Q: The target is a DUF3077 domain-containing protein from Pseudomonadota.

Target sequence: MNQTQRTPSKIFFIAPETDNRTLLEYACESLASANVMASDFARYLQGSQCNTMLGIQQSIMLGELAVNRVLDNLDPPA

Starting nanobody, numbered sequentially along the chain: QVQLQESGGGLVMTGGSLRLSCAVSGRTSIVKTMAWFRQAPGKEREFVSGMMLALGNTYSADSVKDRFTISRDKTKNTVYLQMNSLKPEDTAVYYCAARRRFSSDGRTIPDEYDYWGQGTQVTVSS

The predicted pose of the binder on its target:
Amino acid sequence: MNQTQRTPSKIFFIAPETDNRTLLEYACESLASANVMASDFARYLQGSQCNTMLGIQQSIMLGELAVNRVLDNLDPPA
Amino acid sequence: QVQLQESGGGLVMTGGSLRLSCAVSGRTSIVKTMAWFRQAPGKEREFVSGMMLALGNTYSADSVKDRFTISRDKTKNTVYLQMNSLKPEDTAVYYCAARRRFSSDGRTIPDEYDYWGQGTQVTVSS
Repeated sequence: MNQTQRTPSKIFFIAPETDNRTLLEYACESLASANVMASDFARYLQGSQCNTMLGIQQSIMLGELAVNRVLDNLDPPA
Repeated sequence: QVQLQESGGGLVMTGGSLRLSCAVSGRTSIVKTMAWFRQAPGKEREFVSGMMLALGNTYSADSVKDRFTISRDKTKNTVYLQMNSLKPEDTAVYYCAARRRFSSDGRTIPDEYDYWGQGTQVTVSS
């Protein structure tokens, strides 16, 4: 069964015809935005909580870098 | 390639408001992030506010985040900076900048931006 439709606007939906470049752009911006939030939140944490948050931020950053590389490969010089 | 043209600068009193515009032309499809920077006399260029253009997430420097709002009009290829509650320390040349990359790293670093406008002067008087 597909997802339950209980309330409007709680679930984002990607149109089926959305091309791969656009999907990668969405993913890359989402990862970059999450990276910023994680870095900002880590500033208010102490000790092991800060270290854990910075580890999470590093994982997000690696995903961001990888997707940016794919986007660069898909957008050759003019 | 990409051309950026700022407008809307001028002289305004402390506590006032001003809206800057940045018109984007040329190969606009390669622009992924837009930002405003500013440079006061004798100081280095500093980040003010930026927007990633796929989803529209925005980021602002702590010193302005409760007073300045970045926005865009996709139909006009124009990015705006709404500046409210202006202070004398906001006096600077404001630059619009564009980047070919979605990235948190380097988002506040001028050298990471590929295209720049010529700047528009904002002067806040007492």

All structures and effects on binding here are a prediction model's estimates, not measurements.

The first design makes A54H and L55F in CDR2, where A54 rests against target E25 and E29, and L55 against Y26 and E29. What happens?

A: Predicted binding is unchanged, so the start remains the incumbent, the design to build on and beat. H54 hydrogen-bonds to target E25 and both backbones still hold E29, but binder Y59 leaves target S33 and V36, perhaps cancelling any benefit.

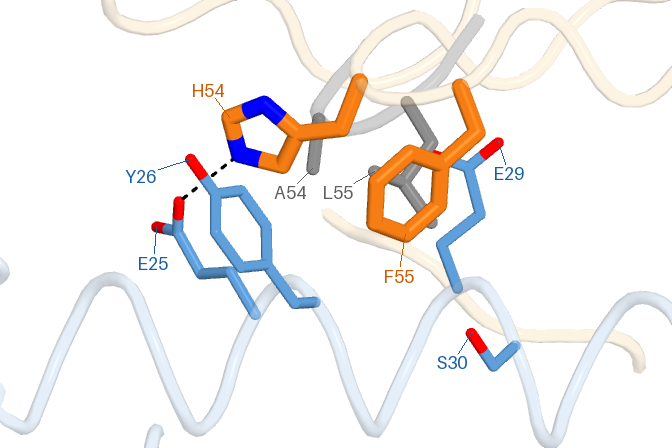
A54H and L55F near target E25, Y26 and E29, with old side chains gray, new ones orange and target residues blue. In every panel, a dashed line is a polar contact in that particular model; the description keeps to bonds found in a majority of the models.

Q: Binder N57 hydrogen-bonds to target E29 and touches S33. What about N57S?

A: Predicted binding is again unchanged, and the incumbent stays. Serine bonds to both target residues, so a smaller polar side chain seems sufficient.

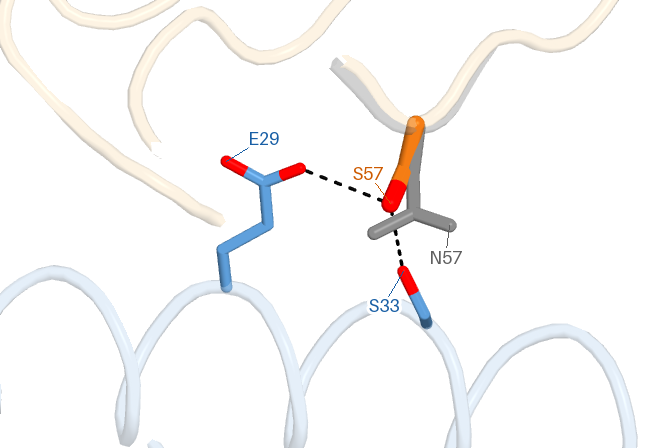
N57S beside target E29 and S33.

Q: Next come R27Y, L53P, R100L and S104N. R27 and L53 only graze the target, while R100 pairs with target D75 and S104 bonds to N35 and E64. The result?

A: A large predicted loss, with no reliable placement of the binder. Disrupting those polar CDR3 contacts is a plausible cause, though no change is isolated.

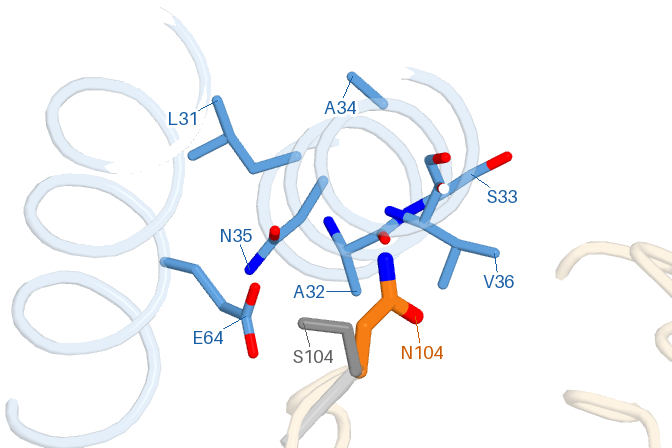
S104N laid onto the earlier pose, near target A32, N35 and E64.

Q: What do A54Y and L55H do, at the positions lying against target E25, Y26 and E29?

A: Predicted binding is reduced. The pose is too uncertain to show why this pair fares worse than histidine and phenylalanine.

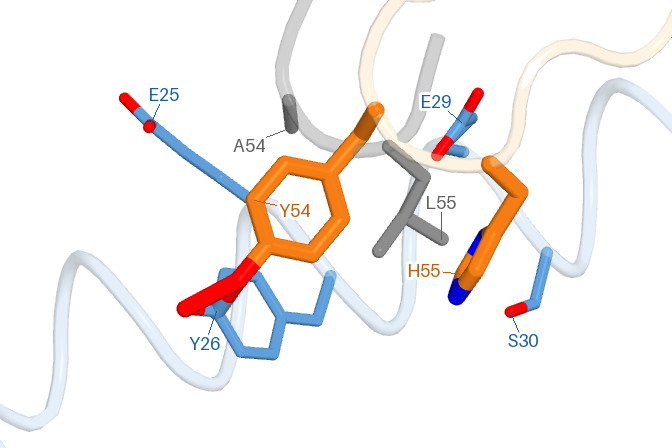
A54Y and L55H near target E25, Y26 and E29.

Q: In CDR3, F102 nestles among target E25, C28, E29 and L71. How does F102Y fare together with A54G?

A: It is a predicted loss. Y102 gives up target L71 and a backbone hydrogen bond to N68, while G54 keeps only its backbone bond to E29. Either change could loosen the fit.

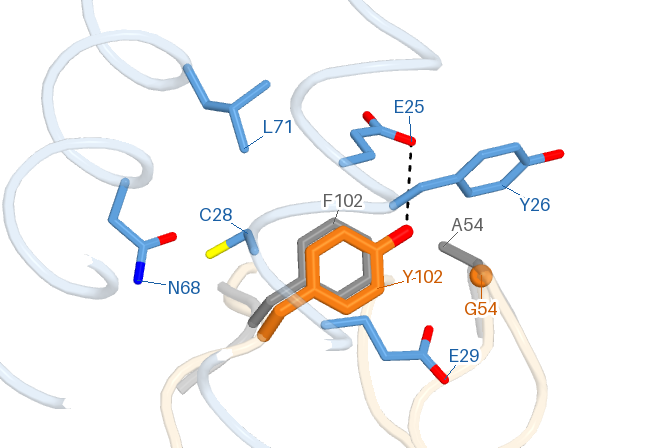
F102Y and A54G with target E25, C28, E29, N68 and L71.

Q: And A54I with L55R, again facing target E25, Y26 and E29?

A: Predicted binding is reduced. Arginine might seem suited to those glutamates, but no dependable pose emerges to explain the result.

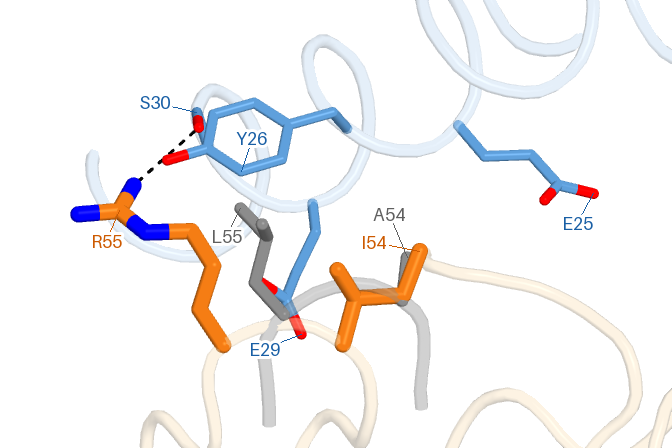
A54I and L55R near target E25, Y26 and E29.

Q: What if A54G accompanies N57T, altering two residues that touch target E29?

A: Predicted binding is unchanged, and neither is kept. T57 trades target E29 for contacts with S33 and V36. Glycine seems tolerable at 54, which casts suspicion on F102Y earlier.

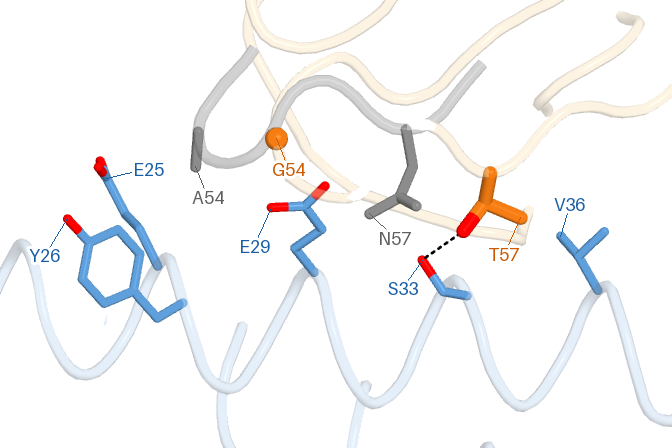
A54G and N57T with target E25, E29, S33 and V36.

Q: Now G56Q, Y59F, F102D and D105V. G56's backbone bonds to target E29, Y59 bonds to S33, F102 lies against C28 and L71, and D105 brushes E64. What follows?

A: Predicted binding is greatly reduced, and the complex is uncertain. Replacing an aromatic ring with an acid near target E25 and E29 may contribute.

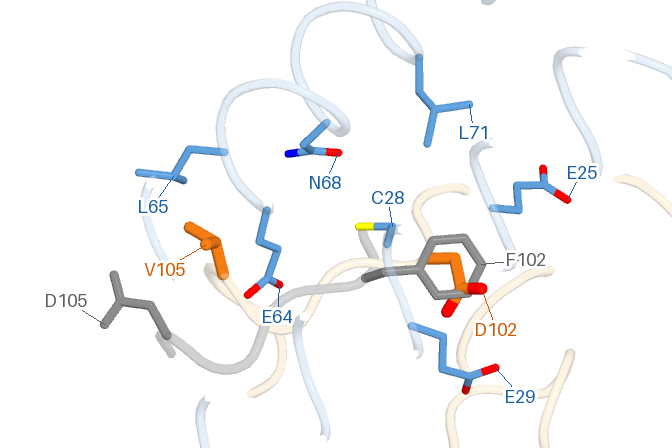
F102D and D105V near target E25, E29, E64 and L71.

Q: How about A54V, G56R, N57G and R101S? The first three positions hold target E29, and R101 touches N68 and pairs with D72.

A: Another large predicted loss, without a trustworthy pose. The changes might distort CDR2 while removing a salt bridge from CDR3.

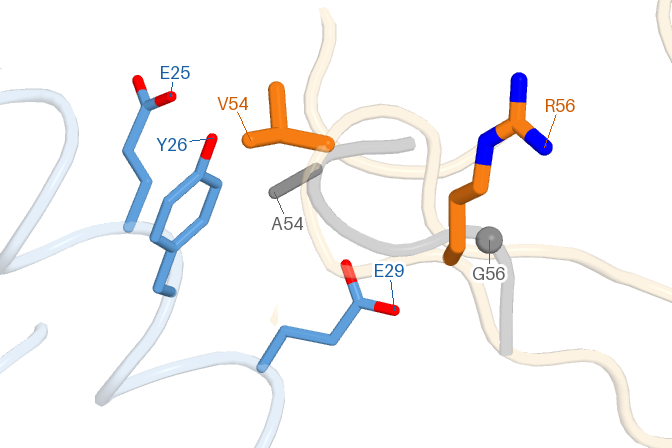
A54V and G56R laid onto the earlier pose, beside target E25, Y26 and E29.

Q: Binder I30 in CDR1 skims target D75, and M52 in CDR2 covers E29, A32 and S33. What do I30T and M52F give?

A: A predicted gain, making this the incumbent. F52 covers the same residues, T30 has no lasting contact, and binder Y59 loses its contacts. A rigid ring may fit the helix better, but the two changes are not separated.

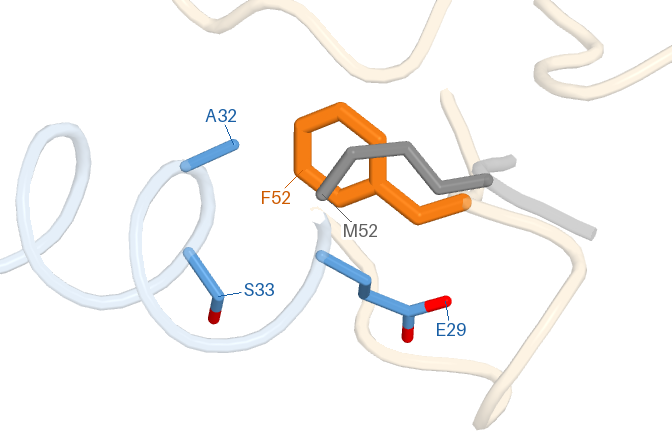
M52F against target E29, A32 and S33.

Q: Next are F52M, S103D, R107Y and T108I. F52 covers that helix, S103 bonds to target E64, R107 touches V36, and T108 has no steady partner. The outcome?

A: Predicted binding is reduced. D103 puts a negative charge beside target E64, a likely penalty, and restoring methionine may also cost something.

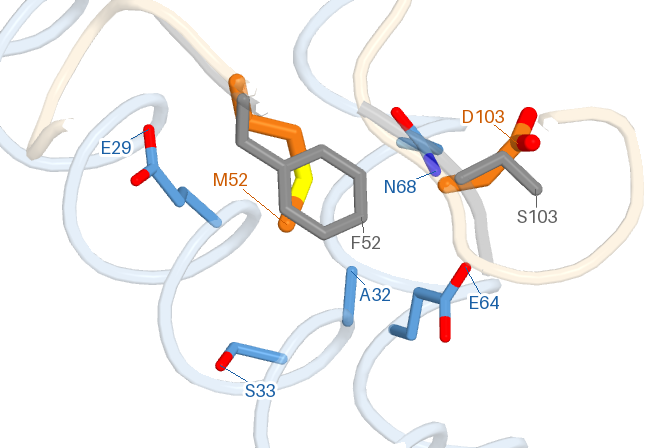
F52M and S103D with target E29, A32, S33 and E64.

Q: What about M34V, R99G, D105T and R107Y? M34 and R99 lack stable target contacts, D105 grazes target E64, and R107 leans on V36.

A: Predicted binding is improved, and all four carry forward. Y107 rests on target V36, T105 brushes N35 and M61, and binder K32 and F102 gain packing on target E25 and L71, respectively. Binder S103 loses its hydrogen bond. The loops may settle better, though no single change earns the credit.

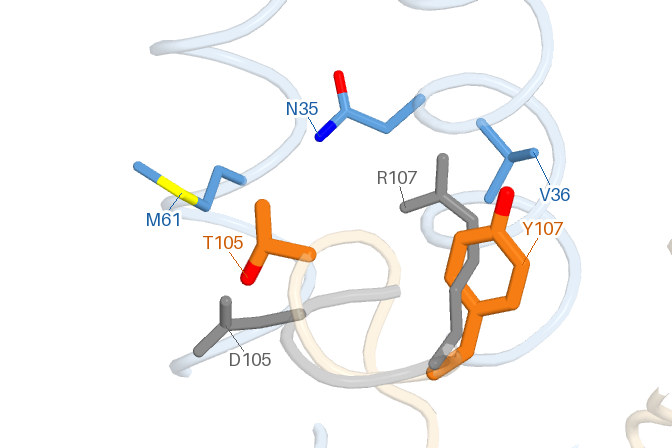
R107Y and D105T near target N35, V36 and M61.

Q: In this incumbent, R27 of CDR1 forms a salt bridge with target D75. What does R27Q do?

A: It brings a predicted gain and is kept. Q27 lies against target P76, binder T30 reaches D75 and P76, and binder K32 reaches L71. Closer packing of CDR1 apparently outweighs the lost charge pair.

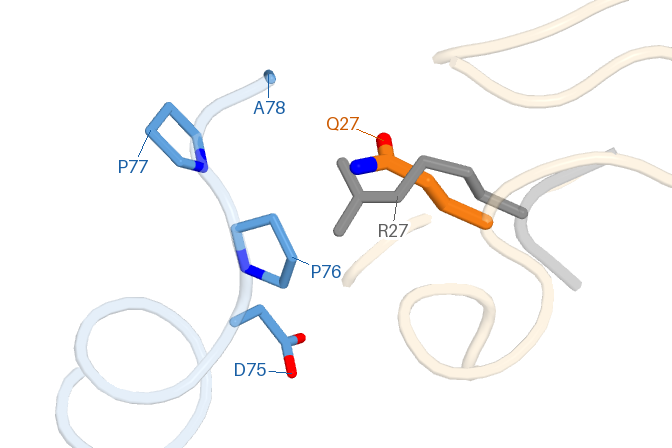
R27Q beside target D75, P76, P77 and A78.

Q: F102K replaces the ring touching target E25, C28, E29 and L71 with a positive charge. How does it fare?

A: Predicted binding is sharply reduced. The binder shifts, and K102 retains only the backbone bond to target N68. Despite the nearby acids, this spot seems to need nonpolar packing.

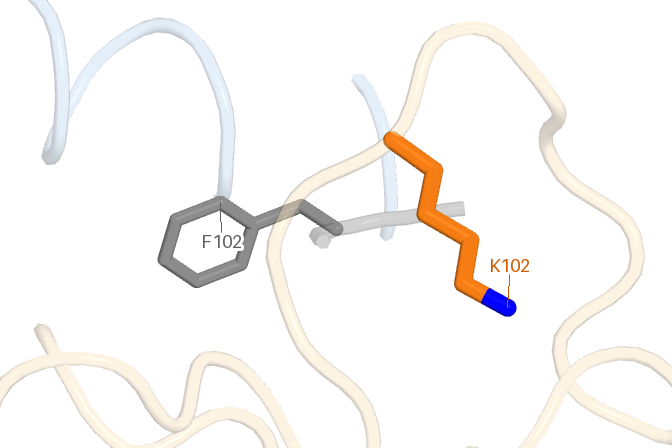
F102K, with the old binder laid onto the new pose.

Q: Binder R101 now rests on target N68, and S103 just reaches E64. What of R101Q and S103H?

A: The predicted loss is large. Both new residues make only glancing contact, and binder T30 and K32 lose packing, suggesting that this part of CDR3 helps seat CDR1.

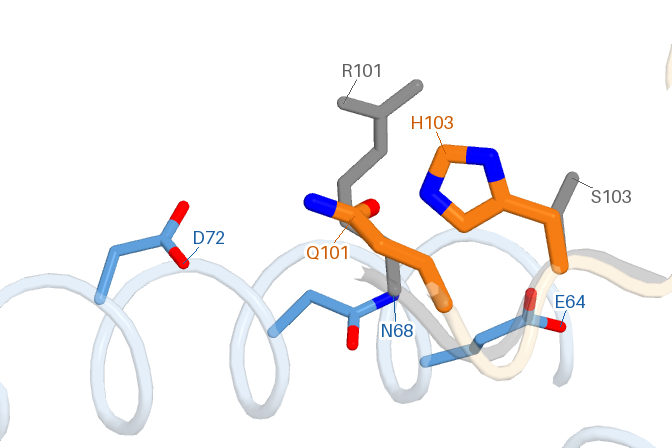
R101Q and S103H near target E64, N68 and D72.

Q: And L55G with R100N? L55 lies against target Y26 and E29, while R100 now pairs with D72, bonds to P76's backbone and touches A78.

A: Predicted binding is much reduced. G55 keeps just its backbone bond, and N100 scarcely reaches target D72. Both lost packing and lost charge pairing could matter.

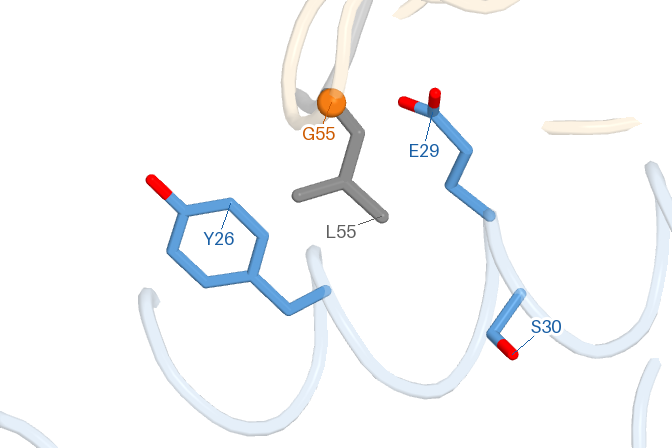
L55G beside target Y26, E29 and S30.

Q: Consider F52Y, Y59D, S103N and S104Y. F52 touches target E29 and A32, Y59 meets S33 and V36, S103 skims E64, and S104 bonds to N35 and E64. What happens?

A: A large predicted loss, with no credible pose. Tyrosine may be too bulky for the space S104 occupies, although the other changes could share the blame.

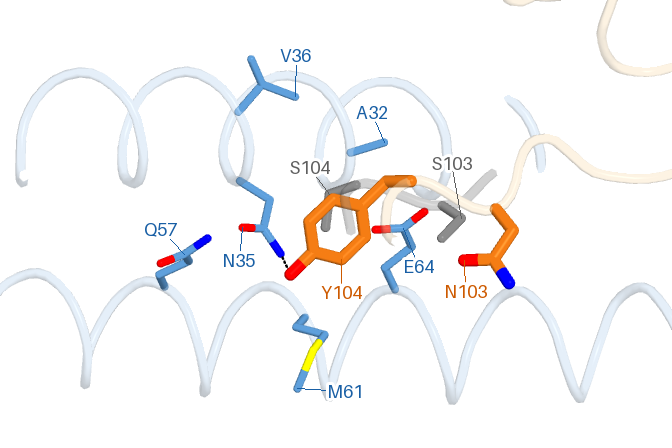
S104Y and S103N near target A32, N35, M61 and E64.

Q: R100H and Y107F alter the partners of target D72 and V36, respectively. With what effect?

A: Predicted binding is reduced. F107 still touches target V36, whereas H100 holds nothing steadily, making the missing arginine the likelier cause.

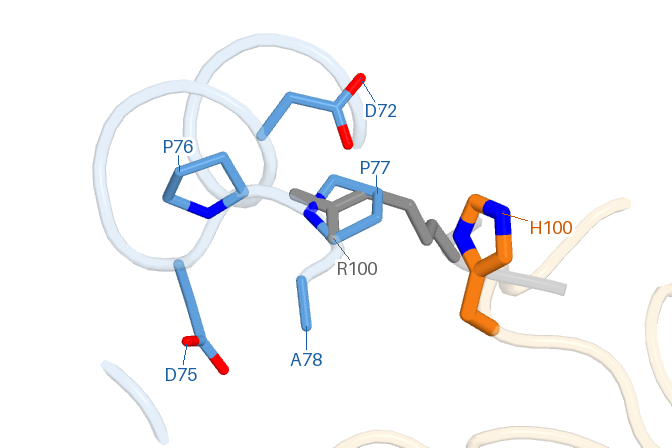
R100H near target D72, P76 and A78.

Q: What does A54L do alone, where alanine sits against target E25 and E29?

A: It causes a large predicted loss. L54 keeps the backbone bond but exchanges packing on target E29 for Y26, and binder T30 and K32 lose contacts. Added bulk without histidine's hydrogen bond may unsettle the fit.

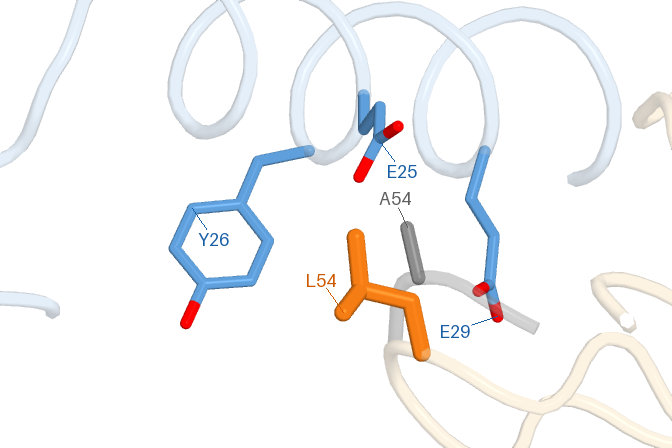
A54L beside target E25, Y26 and E29.

Q: Which design is best overall?

A: The incumbent carrying R27Q, I30T, M34V, M52F, R99G, D105T and R107Y. Its predicted binding is greatly improved over the start, and its interface is confidently modelled.

Its sequence: QVQLQESGGGLVMTGGSLRLSCAVSGQTSTVKTVAWFRQAPGKEREFVSGMFLALGNTYSADSVKDRFTISRDKTKNTVYLQMNSLKPEDTAVYYCAAGRRFSSTGYTIPDEYDYWGQGTQVTVSS

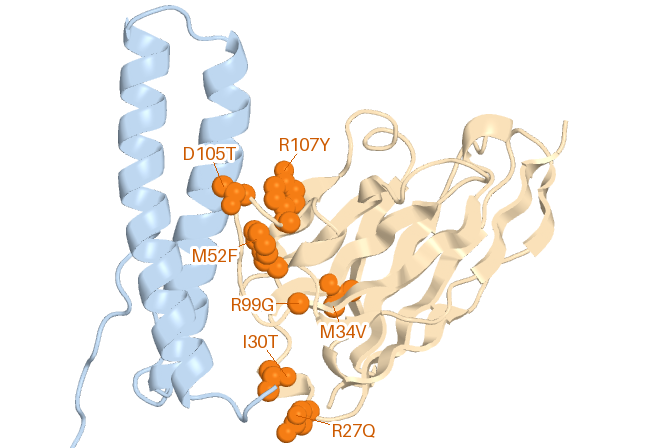
The final complex, with the target pale blue, the binder pale orange and side chains that differ from the start as orange spheres.

Q: What does this target want from a binder?

A: The predictions favor close packing along its helices, supported by well-placed polar groups. The backbone of binder residues 54 to 57 holds target E29, with phenylalanine at 52, a small residue at 54, a hydrophobic one at 55 and a compact polar one at 57. Binder Y59 and Y107 cover target V36.

In CDR3, they favor F102's nonpolar ring against target C28 and L71, a small hydrogen-bonding serine at 104, and arginines at 100 and 101 reaching target D72 and N68. In CDR1, neutral Q27 and T30 meet the target's tail, while K32 pairs with target E25 and D75.

The clearest things to avoid are lysine at 102 and leucine at 54, each a large predicted loss on its own. Combined changes also argue, less firmly, against bulk at 104, an acid at 103 and removing R100. Although the site is acidic, positive charge is no general remedy: predicted binding improves with R27Q and falls sharply with F102K.